# Designing a minibinder against a head decoration protein

Target, the head decoration protein from Enterobacteriaceae: MPTPYTQLLSGTQELVSTLACFASAGEIKARTPLMQNGAGLMVEWDGTPGKAVYLTISDINTATKNRAQVYKCGVFNIDEINWPDTADTFEKKVSAFVGSGISVQPLGQ

Starting binder, 68 residues: SFKKDYVREVRREFPDDQLVQSMANDVQRVIDEIEGAGGSDGDDDDDEELLEDMFDNLQKIVEAKRNS

Folding the sequences together gives this model.
């Protein structure tokens, strides 16, 4: 029983990146939560619980670029994330990424 | 090229690090895309700038891991 869980833990707790496609808009800063729009393209997360899927690695100007690296998996310090103003409570922030490969928690957990 | 050699080196150096592997894979994929188009319009500023940003990210992560 103990052995099979090593693969699961490694896959869900490590940082992983991917190359994602963005809707054309404007600048998005590093460590900003992202969600899909109706076409499946990345836009900034709007505060809707459970809709955040990725976190930006670097600043991206989506007016001129349609692809950029993002984090798709990892456990992140909740205080390092560039949250939209609509996510003004701890509960909204923690619920943002539910169902994704990302989770957030306070530093020192 | 230097970027290709670097990607090969860091993949070998950190074989079990999923972040290094995923970032290196993405860097290599964009290099391949640019080279595949490079016989004509392969010098699009967007793709080259993407590659430079991704490569810088990879280098920062690798240097942090080498120094820890």
């Amino acid at each position: 029983m103990p052995t099979p869980y090593t693969q699961l833990l490694s896959g869900t707790q490590e940082l992983v990146s991917t190359l994602a496609c963005f809707a054309s808009a404007g600048e998005i800063k590093a460590r900003t939560p992202l969600m899909q729009n109706g076409a499946g393209l990345m836009v900034e997360w709007d505060g809707t619980p459970g809709k955040a899927v990725y976190l930006t690695i670097s600043d991206i100007n989506t007016a001129t670029k349609n692809r950029a690296q993002v984090y798709k998996c990892g456990v992140f310090n909740i205080d390092e994330i560039n949250w939209p103003d609509t996510a003004d409570t701890f509960e909204k922030k923690v619920s943002a990424f539910v169902g994704s490969g990302i989770s957030v928690q306070p530093l020192g957990q | 090229s230097f970027k290709k050699d670097y990607v090969r080196e860091v993949r070998r150096e950190f074989p079990d690090d999923q972040l290094v592997q995923s970032m290196a894979n993405d860097v290599q994929r964009v290099i391949d895309e640019i080279e595949g188009a490079g016989g004509s319009d392969g010098d699009d500023d967007d793709d080259e700038e993407l590659l430079e940003d991704m490569f810088d990210n990879l280098q920062k992560i690798v240097e942090a891991k080498r120094n820890s």

The binder's second and third helices face target residues Glu14 to Leu19 and Thr64 to Gln69, each stretch part loop and part strand. Every structure and binding outcome here comes from computational prediction, not measurement. Each design is built on and compared with the incumbent, the best so far. Substituted residues are always the binder's, and the residues they contact are the target's.

## The two contact helices

The first design changes Asp46, which grazes target Thr64, to Gln, and Met54, which rests on target Leu19 and Gln69, to Val. The pair is predicted to boost binding greatly and becomes the incumbent. Gln46 hydrogen-bonds to Asn66 and the Thr64 backbone, while Val54 keeps only Gln69. Helix 2 gains contacts too, perhaps because the smaller valine lets it settle closer, though neither substitution is tested alone.

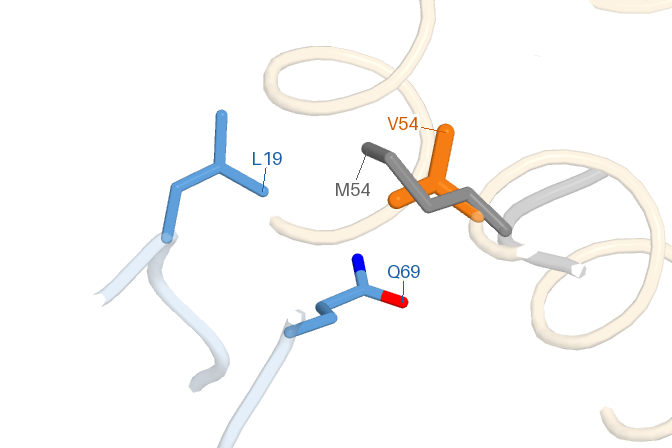
Met54 to Val beside target Leu19 and Gln69, with the old side chain gray, the new one orange and target residues blue. The close-ups each come from a single predicted structure, whose polar contacts are dashed; a bond that most other predictions lack is treated as absent in the text.

Next come Leu19 to Phe and Glu49 to Leu. Binder Leu19 pairs backbones with target Leu15 and packs against Leu15 and Tyr71; Glu49 leans on Lys65. The design ranks far lower, with no reliable placement on the target. The ring may be too bulky, or the acid may be missed.

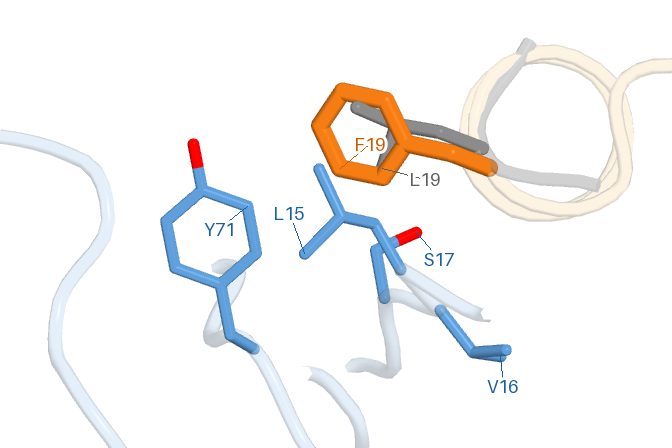
Leu19 to Phe, overlaid on the incumbent's pose, near target Leu15 and Tyr71.

Met23 to Arg, Glu33 to Ala, Leu50 to Ala and Val54 to Pro follow. Met23 bonds through its backbone to target Ser17 and, like Val54, touches Gln69; Glu33 forms a salt bridge with Arg67, which Leu50 also contacts. The set is predicted to be very harmful, and docking becomes uncertain. Proline probably disrupts helix 3, and Arg67 loses its partners.

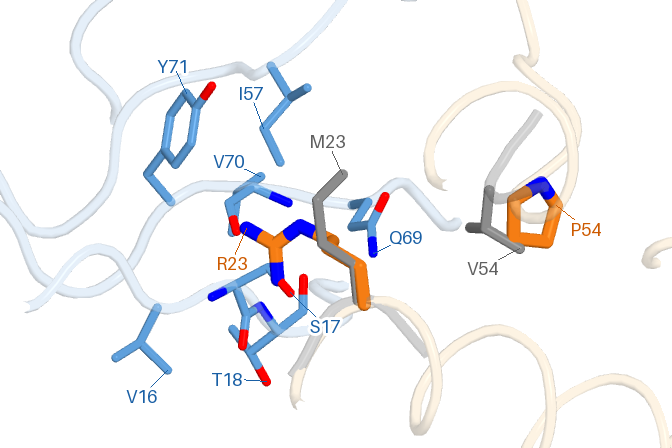
Met23 to Arg and Val54 to Pro, overlaid on the incumbent's pose, near target Ser17 and Gln69.

Asp26, which hydrogen-bonds to target Ser17 and Gln69, goes to Glu, while Arg29, brushing target Leu19, goes to Lys. This ranks lower. Glu26 keeps both bonds, but Met23 loses Ser17 and Gln69, and Ser22 loses Val16. The longer acid may push the helix away.

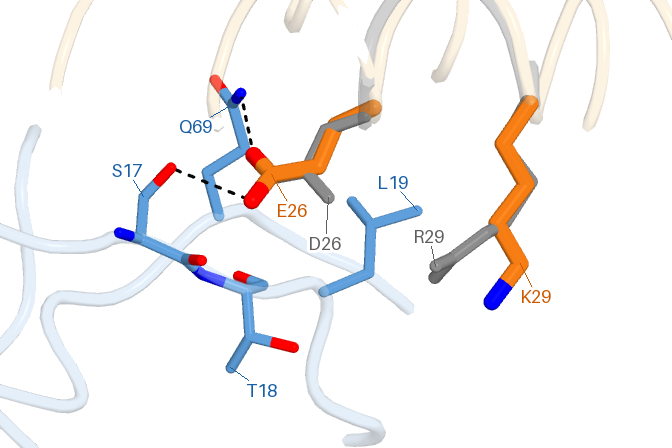
Asp26 to Glu and Arg29 to Lys, with target Ser17, Thr18, Leu19 and Gln69.

## Around target Thr64 to Arg67

Another design combines Ser22 to Asn, Glu33 to Ile, Gln46 to Arg and Leu50 to Phe. Ser22 hydrogen-bonds to target Ser17, Gln46 holds Thr64 and Asn66, and the other two meet Arg67. Predicted binding diminishes sharply, and no dependable pose emerges. Removing an acid and adding arginine plausibly suits this basic patch poorly.

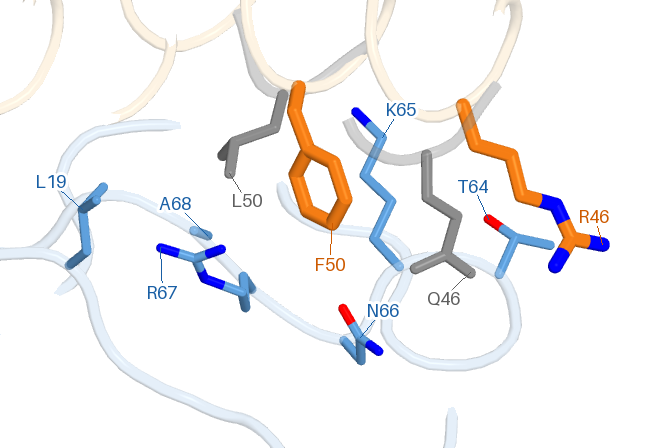
Leu50 to Phe and Gln46 to Arg, overlaid on the incumbent's pose, along target Thr64 to Arg67.

Then come Arg29 to Met, Gln46 to Leu, Glu49 to Phe and Val54 to Glu, at positions facing target Leu19, Asn66, Lys65 and Gln69 respectively. The result ranks far lower and cannot be placed reliably. Leucine cannot reproduce glutamine's side-chain hydrogen bonds, which is one possible cause among several.

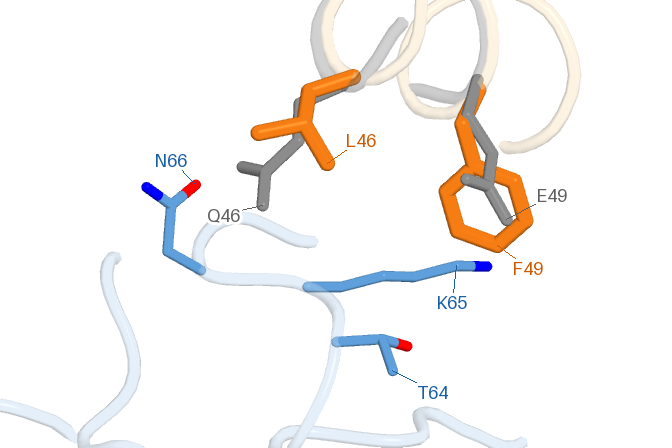
Gln46 to Leu and Glu49 to Phe, overlaid on the incumbent's pose, by target Thr64, Lys65 and Asn66.

## Along target Leu15 to Leu19

Gln18 to Met and Ser22 to Asp alter residues lying against target Val16, Ser22 also bonding to Ser17. With them come Arg29 to Phe, near target Leu19, and Glu49 to Asp, at Lys65. The combination is predicted to diminish binding greatly. Phe29 packs against Leu19, but Asp22 keeps only its bond to the Ser17 backbone, and Asp49 loses contact. Bonds from binder Leu19, Met23 and Asp26 to Leu15 and Ser17 also vanish, suggesting that helix 2 slips.

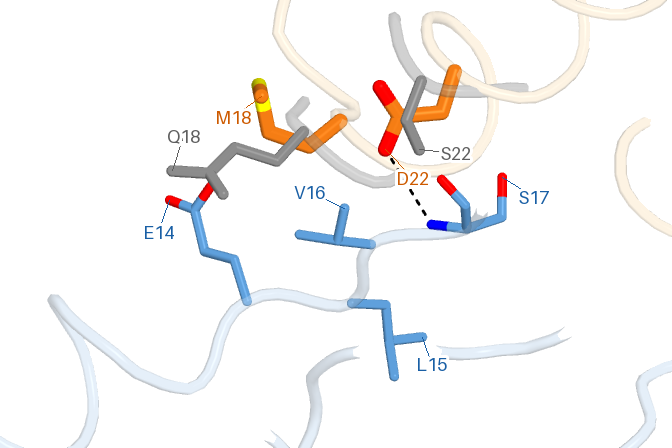
Ser22 to Asp and Gln18 to Met along target Glu14 to Ser17.

Asp26 to Gln and Glu49 to Ala remove the acids facing target Ser17 and Gln69, and Lys65, respectively. This ranks far lower, with the pose unresolved. As with glutamate, extra length at position 26 may be the trouble, although Ala49 could contribute.

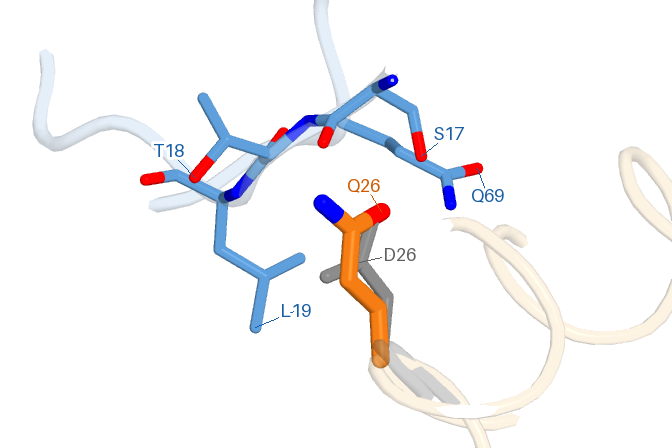
Asp26 to Gln, overlaid on the incumbent's pose, near target Ser17 and Gln69.

Ser22 to Ala and Asp26 to Tyr replace partners of target Ser17, while Glu33 to Leu and Leu50 to Tyr replace partners of Arg67. Together they are predicted to be very harmful, leaving no convincing complex. Lost polar bonds and crowding by the rings are both plausible reasons.

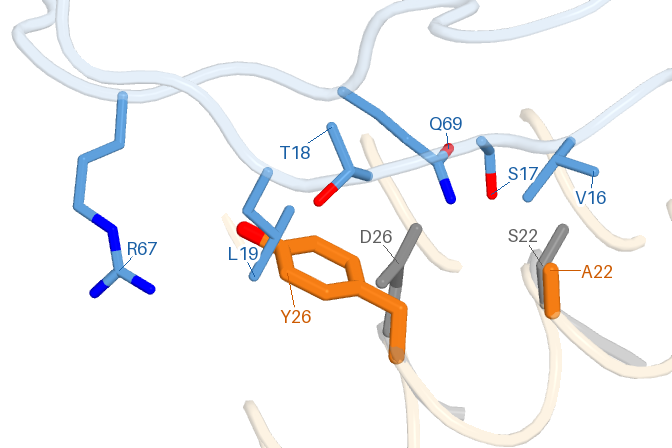
Asp26 to Tyr and Ser22 to Ala, overlaid on the incumbent's pose, near target Ser17 and Gln69.

The next design carries Leu19 to Ile, Leu50 to Ile, Asp53 to Asn and Val54 to Thr. The originals contact target Leu15 and Tyr71, Arg67, Lys65 and Gln69, in that order. It ranks far lower, with no settled binding mode. Asn53 gives up a salt bridge, and the new beta-branched isoleucines may strain the helices.

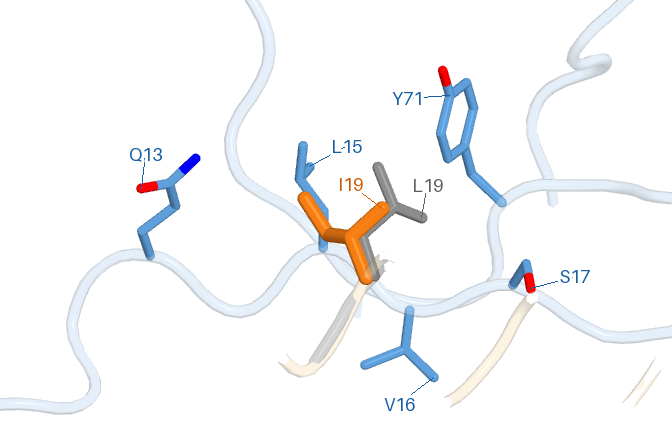
Leu19 to Ile, overlaid on the incumbent's pose, near target Leu15 and Tyr71.

Arg29, only skimming target Leu19, becomes Gln, and Ile61, with no lasting contact, becomes Thr. This is predicted to boost binding and takes over as incumbent. Gln29 packs against Leu19, and the Ser22 backbone gains a bond to Ser17. Shedding positive charge near target Arg67 may help, though Thr61 could act indirectly.

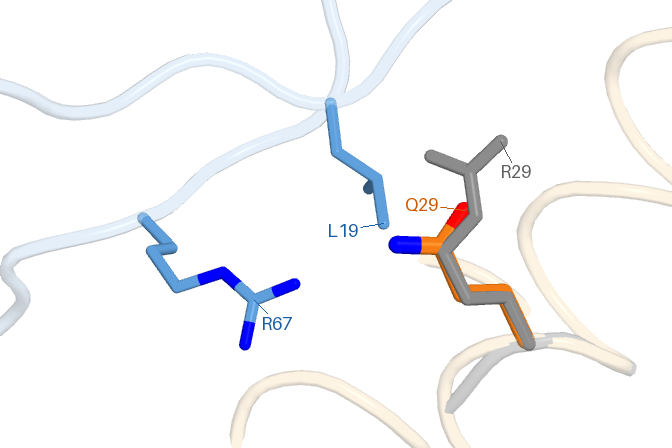
Arg29 to Gln with target Leu19 and Arg67.

Leu19 to Ile returns, at target Leu15 and Tyr71, now paired with Asp26 to Asn, at Ser17 and Gln69. The design ranks lower. Both positions keep their partners and Ile19 adds Val16 and Ser17, but Ser22 loses its new backbone bond. A small shift in seating may outweigh the added packing.

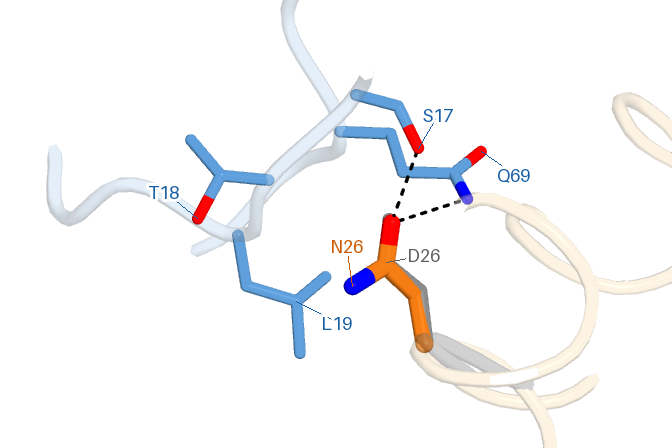
Asp26 to Asn with target Ser17, Thr18, Leu19 and Gln69.

## The periphery and the central contacts

Tyr6 to Phe, Val7 to Ile, Asp43 to Ala and Lys65 to Arg all affect binder residues without steady target contacts. They are predicted to be harmless, ranking about level, and are not kept. The new side chains also stay clear, although binder Asn57 stops touching target Ile57.

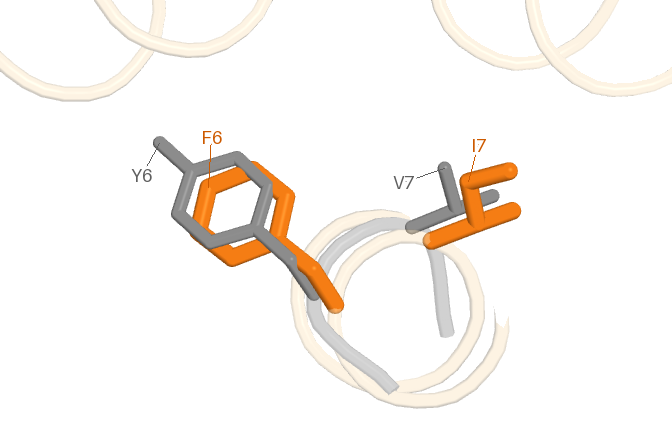
Tyr6 to Phe and Val7 to Ile, with no target residue close enough to draw.

Met23 to Ile, Glu33 to Pro, Asp47 to Arg and Glu49 to Gln come next. Met23 contacts target Ser17, Ile57 and Gln69, Glu33 pairs with Arg67, Asp47 has no steady partner, and Glu49 grazes Lys65. Predicted binding diminishes steeply, and the pose is doubtful. Proline likely distorts helix 2, while the lost acids may weaken attraction to the basic patch.

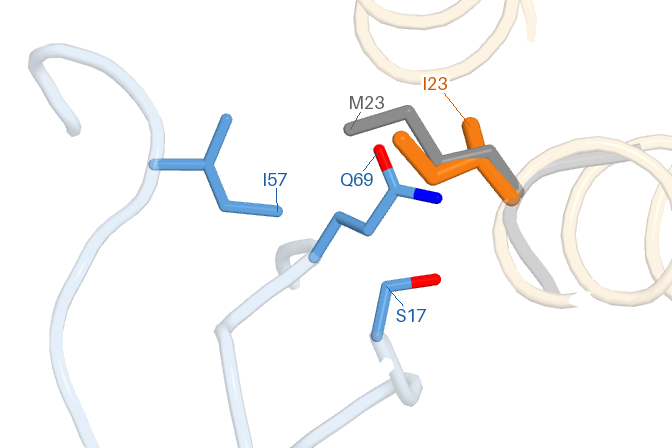
Met23 to Ile, overlaid on the incumbent's pose, near target Ser17, Ile57 and Gln69.

Gln18, lying against target Glu14 and Val16, goes to Ser, alongside Gly36 to Ala, Asp44 to Ser and Asp45 to Lys, which lack steady contacts. This ranks higher and becomes the incumbent. Ser18 hydrogen-bonds to Glu14 and the Leu15 backbone. Those bonds are the most visible explanation, but the others may help by stabilizing the helices.

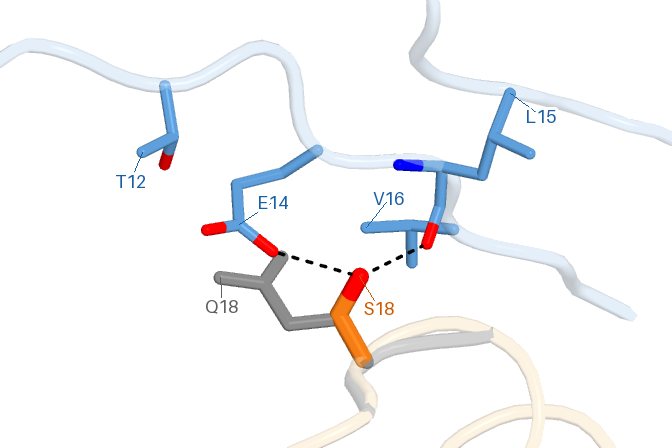
Gln18 to Ser with target Glu14, Leu15 and Val16.

Val7 to Ile and Asp16 to His change two residues that sit off the interface. The ranking is essentially unchanged, so the incumbent stays. Neither replacement gains a steady contact, which probably explains the indifference.

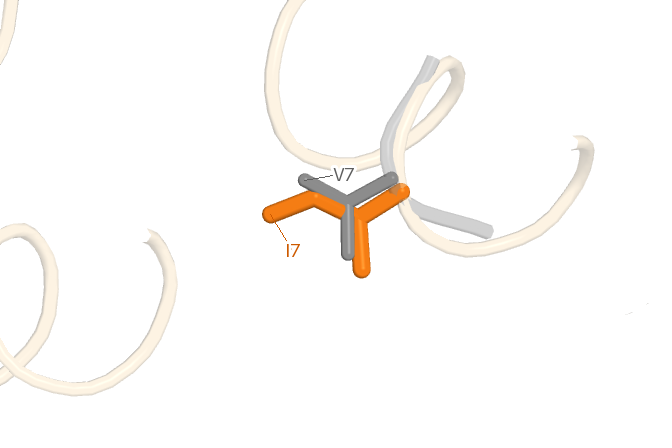
Val7 to Ile, with no target residue close enough to draw.

## The hydrogen-bond network

Ser18 to Pro, Asp26 to Lys, Gln46 to Asp and Asn57 to Val each replace a hydrogen-bonding residue. Their target partners are Glu14 and Leu15, Ser17 and Gln69, Thr64 and Asn66, and Gln69, respectively. The set is predicted to be very harmful and gives no trustworthy pose, probably because bonds are disturbed across the whole site.

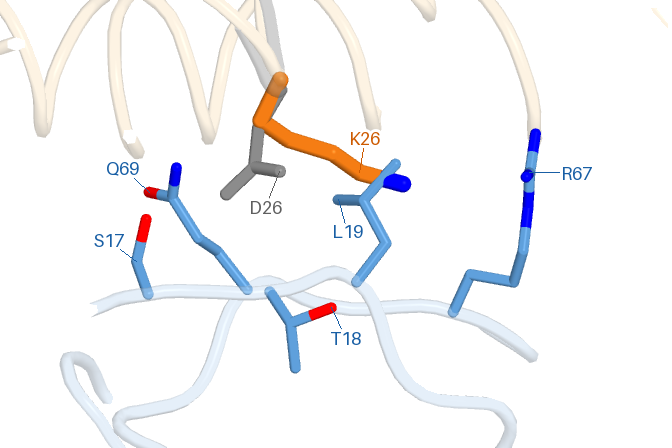
Asp26 to Lys, overlaid on the incumbent's pose, near target Ser17, Arg67 and Gln69.

Ser18 to Asn, at target Glu14, joins Asp26 to Asn and Val54 to Ala, both at Gln69, and Glu33 to Ser, at Arg67. This ranks far lower, and its placement is uncertain. Asn26 kept its contacts earlier, so the lost salt bridge or the other changes may account for the steeper fall.

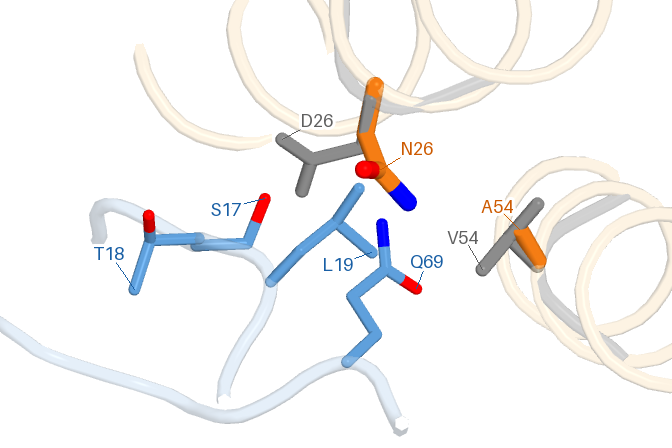
Asp26 to Asn and Val54 to Ala, overlaid on the incumbent's pose, near target Ser17 and Gln69.

Leu19 to Met and Ser22 to Asn change the residues bonded to target Leu15 and Ser17. They are predicted to diminish binding greatly. Met19 still touches Leu15 and Tyr71 but loses the backbone bond, Asn22 retains only Val16, and Met23 lets go of Ser17. Serine's small size seems to permit a close approach that asparagine prevents, though methionine may share the blame.

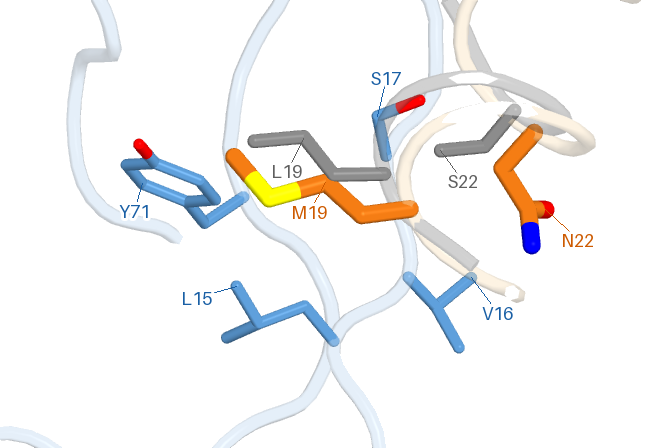
Ser22 to Asn and Leu19 to Met with target Leu15, Val16, Ser17 and Tyr71.

## What this target wants

The best design carries Gln18 to Ser, Arg29 to Gln, Gly36 to Ala, Asp44 to Ser, Asp45 to Lys, Asp46 to Gln, Met54 to Val and Ile61 to Thr. It ranks far higher than the start, with a confidently predicted interface.

Its sequence: SFKKDYVREVRREFPDDSLVQSMANDVQQVIDEIEAAGGSDGDSKQDEELLEDVFDNLQKTVEAKRNS

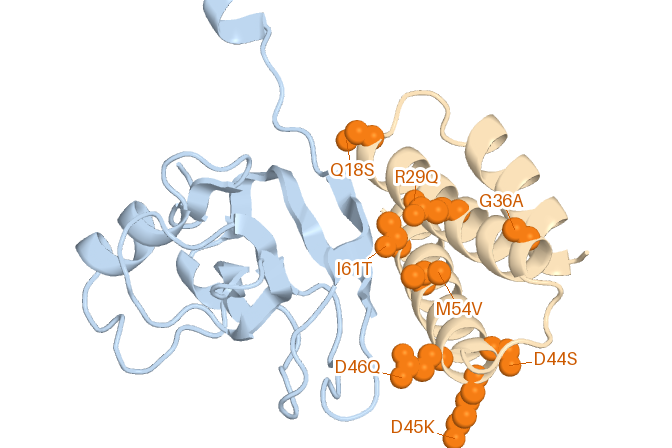
The final complex, target pale blue and binder pale orange, with side chains that differ from the start as orange spheres.

The predictions favor helix 2 lying close along target Glu14 to Leu19. That means small hydroxyl side chains at binder positions 18 and 22, leucine at 19, methionine at 23, a short acid at 26 linking target Ser17 and Gln69, and neutral glutamine at 29.

Across the rest of the site, they favor binder Gln46 bonding to target Thr64 and Asn66, and acids at 33, 47 and 53 pairing with target Arg67 and Lys65. Binder Leu50 packs against Arg67, while compact Val54 and polar Asn57 meet Gln69.

They disfavor larger side chains at binder positions 22 and 26, replacing binder Leu19, prolines in the contact helices, and removing acids opposite the basic patch. Since substitutions always come in groups, these preferences remain inferences about the individual positions.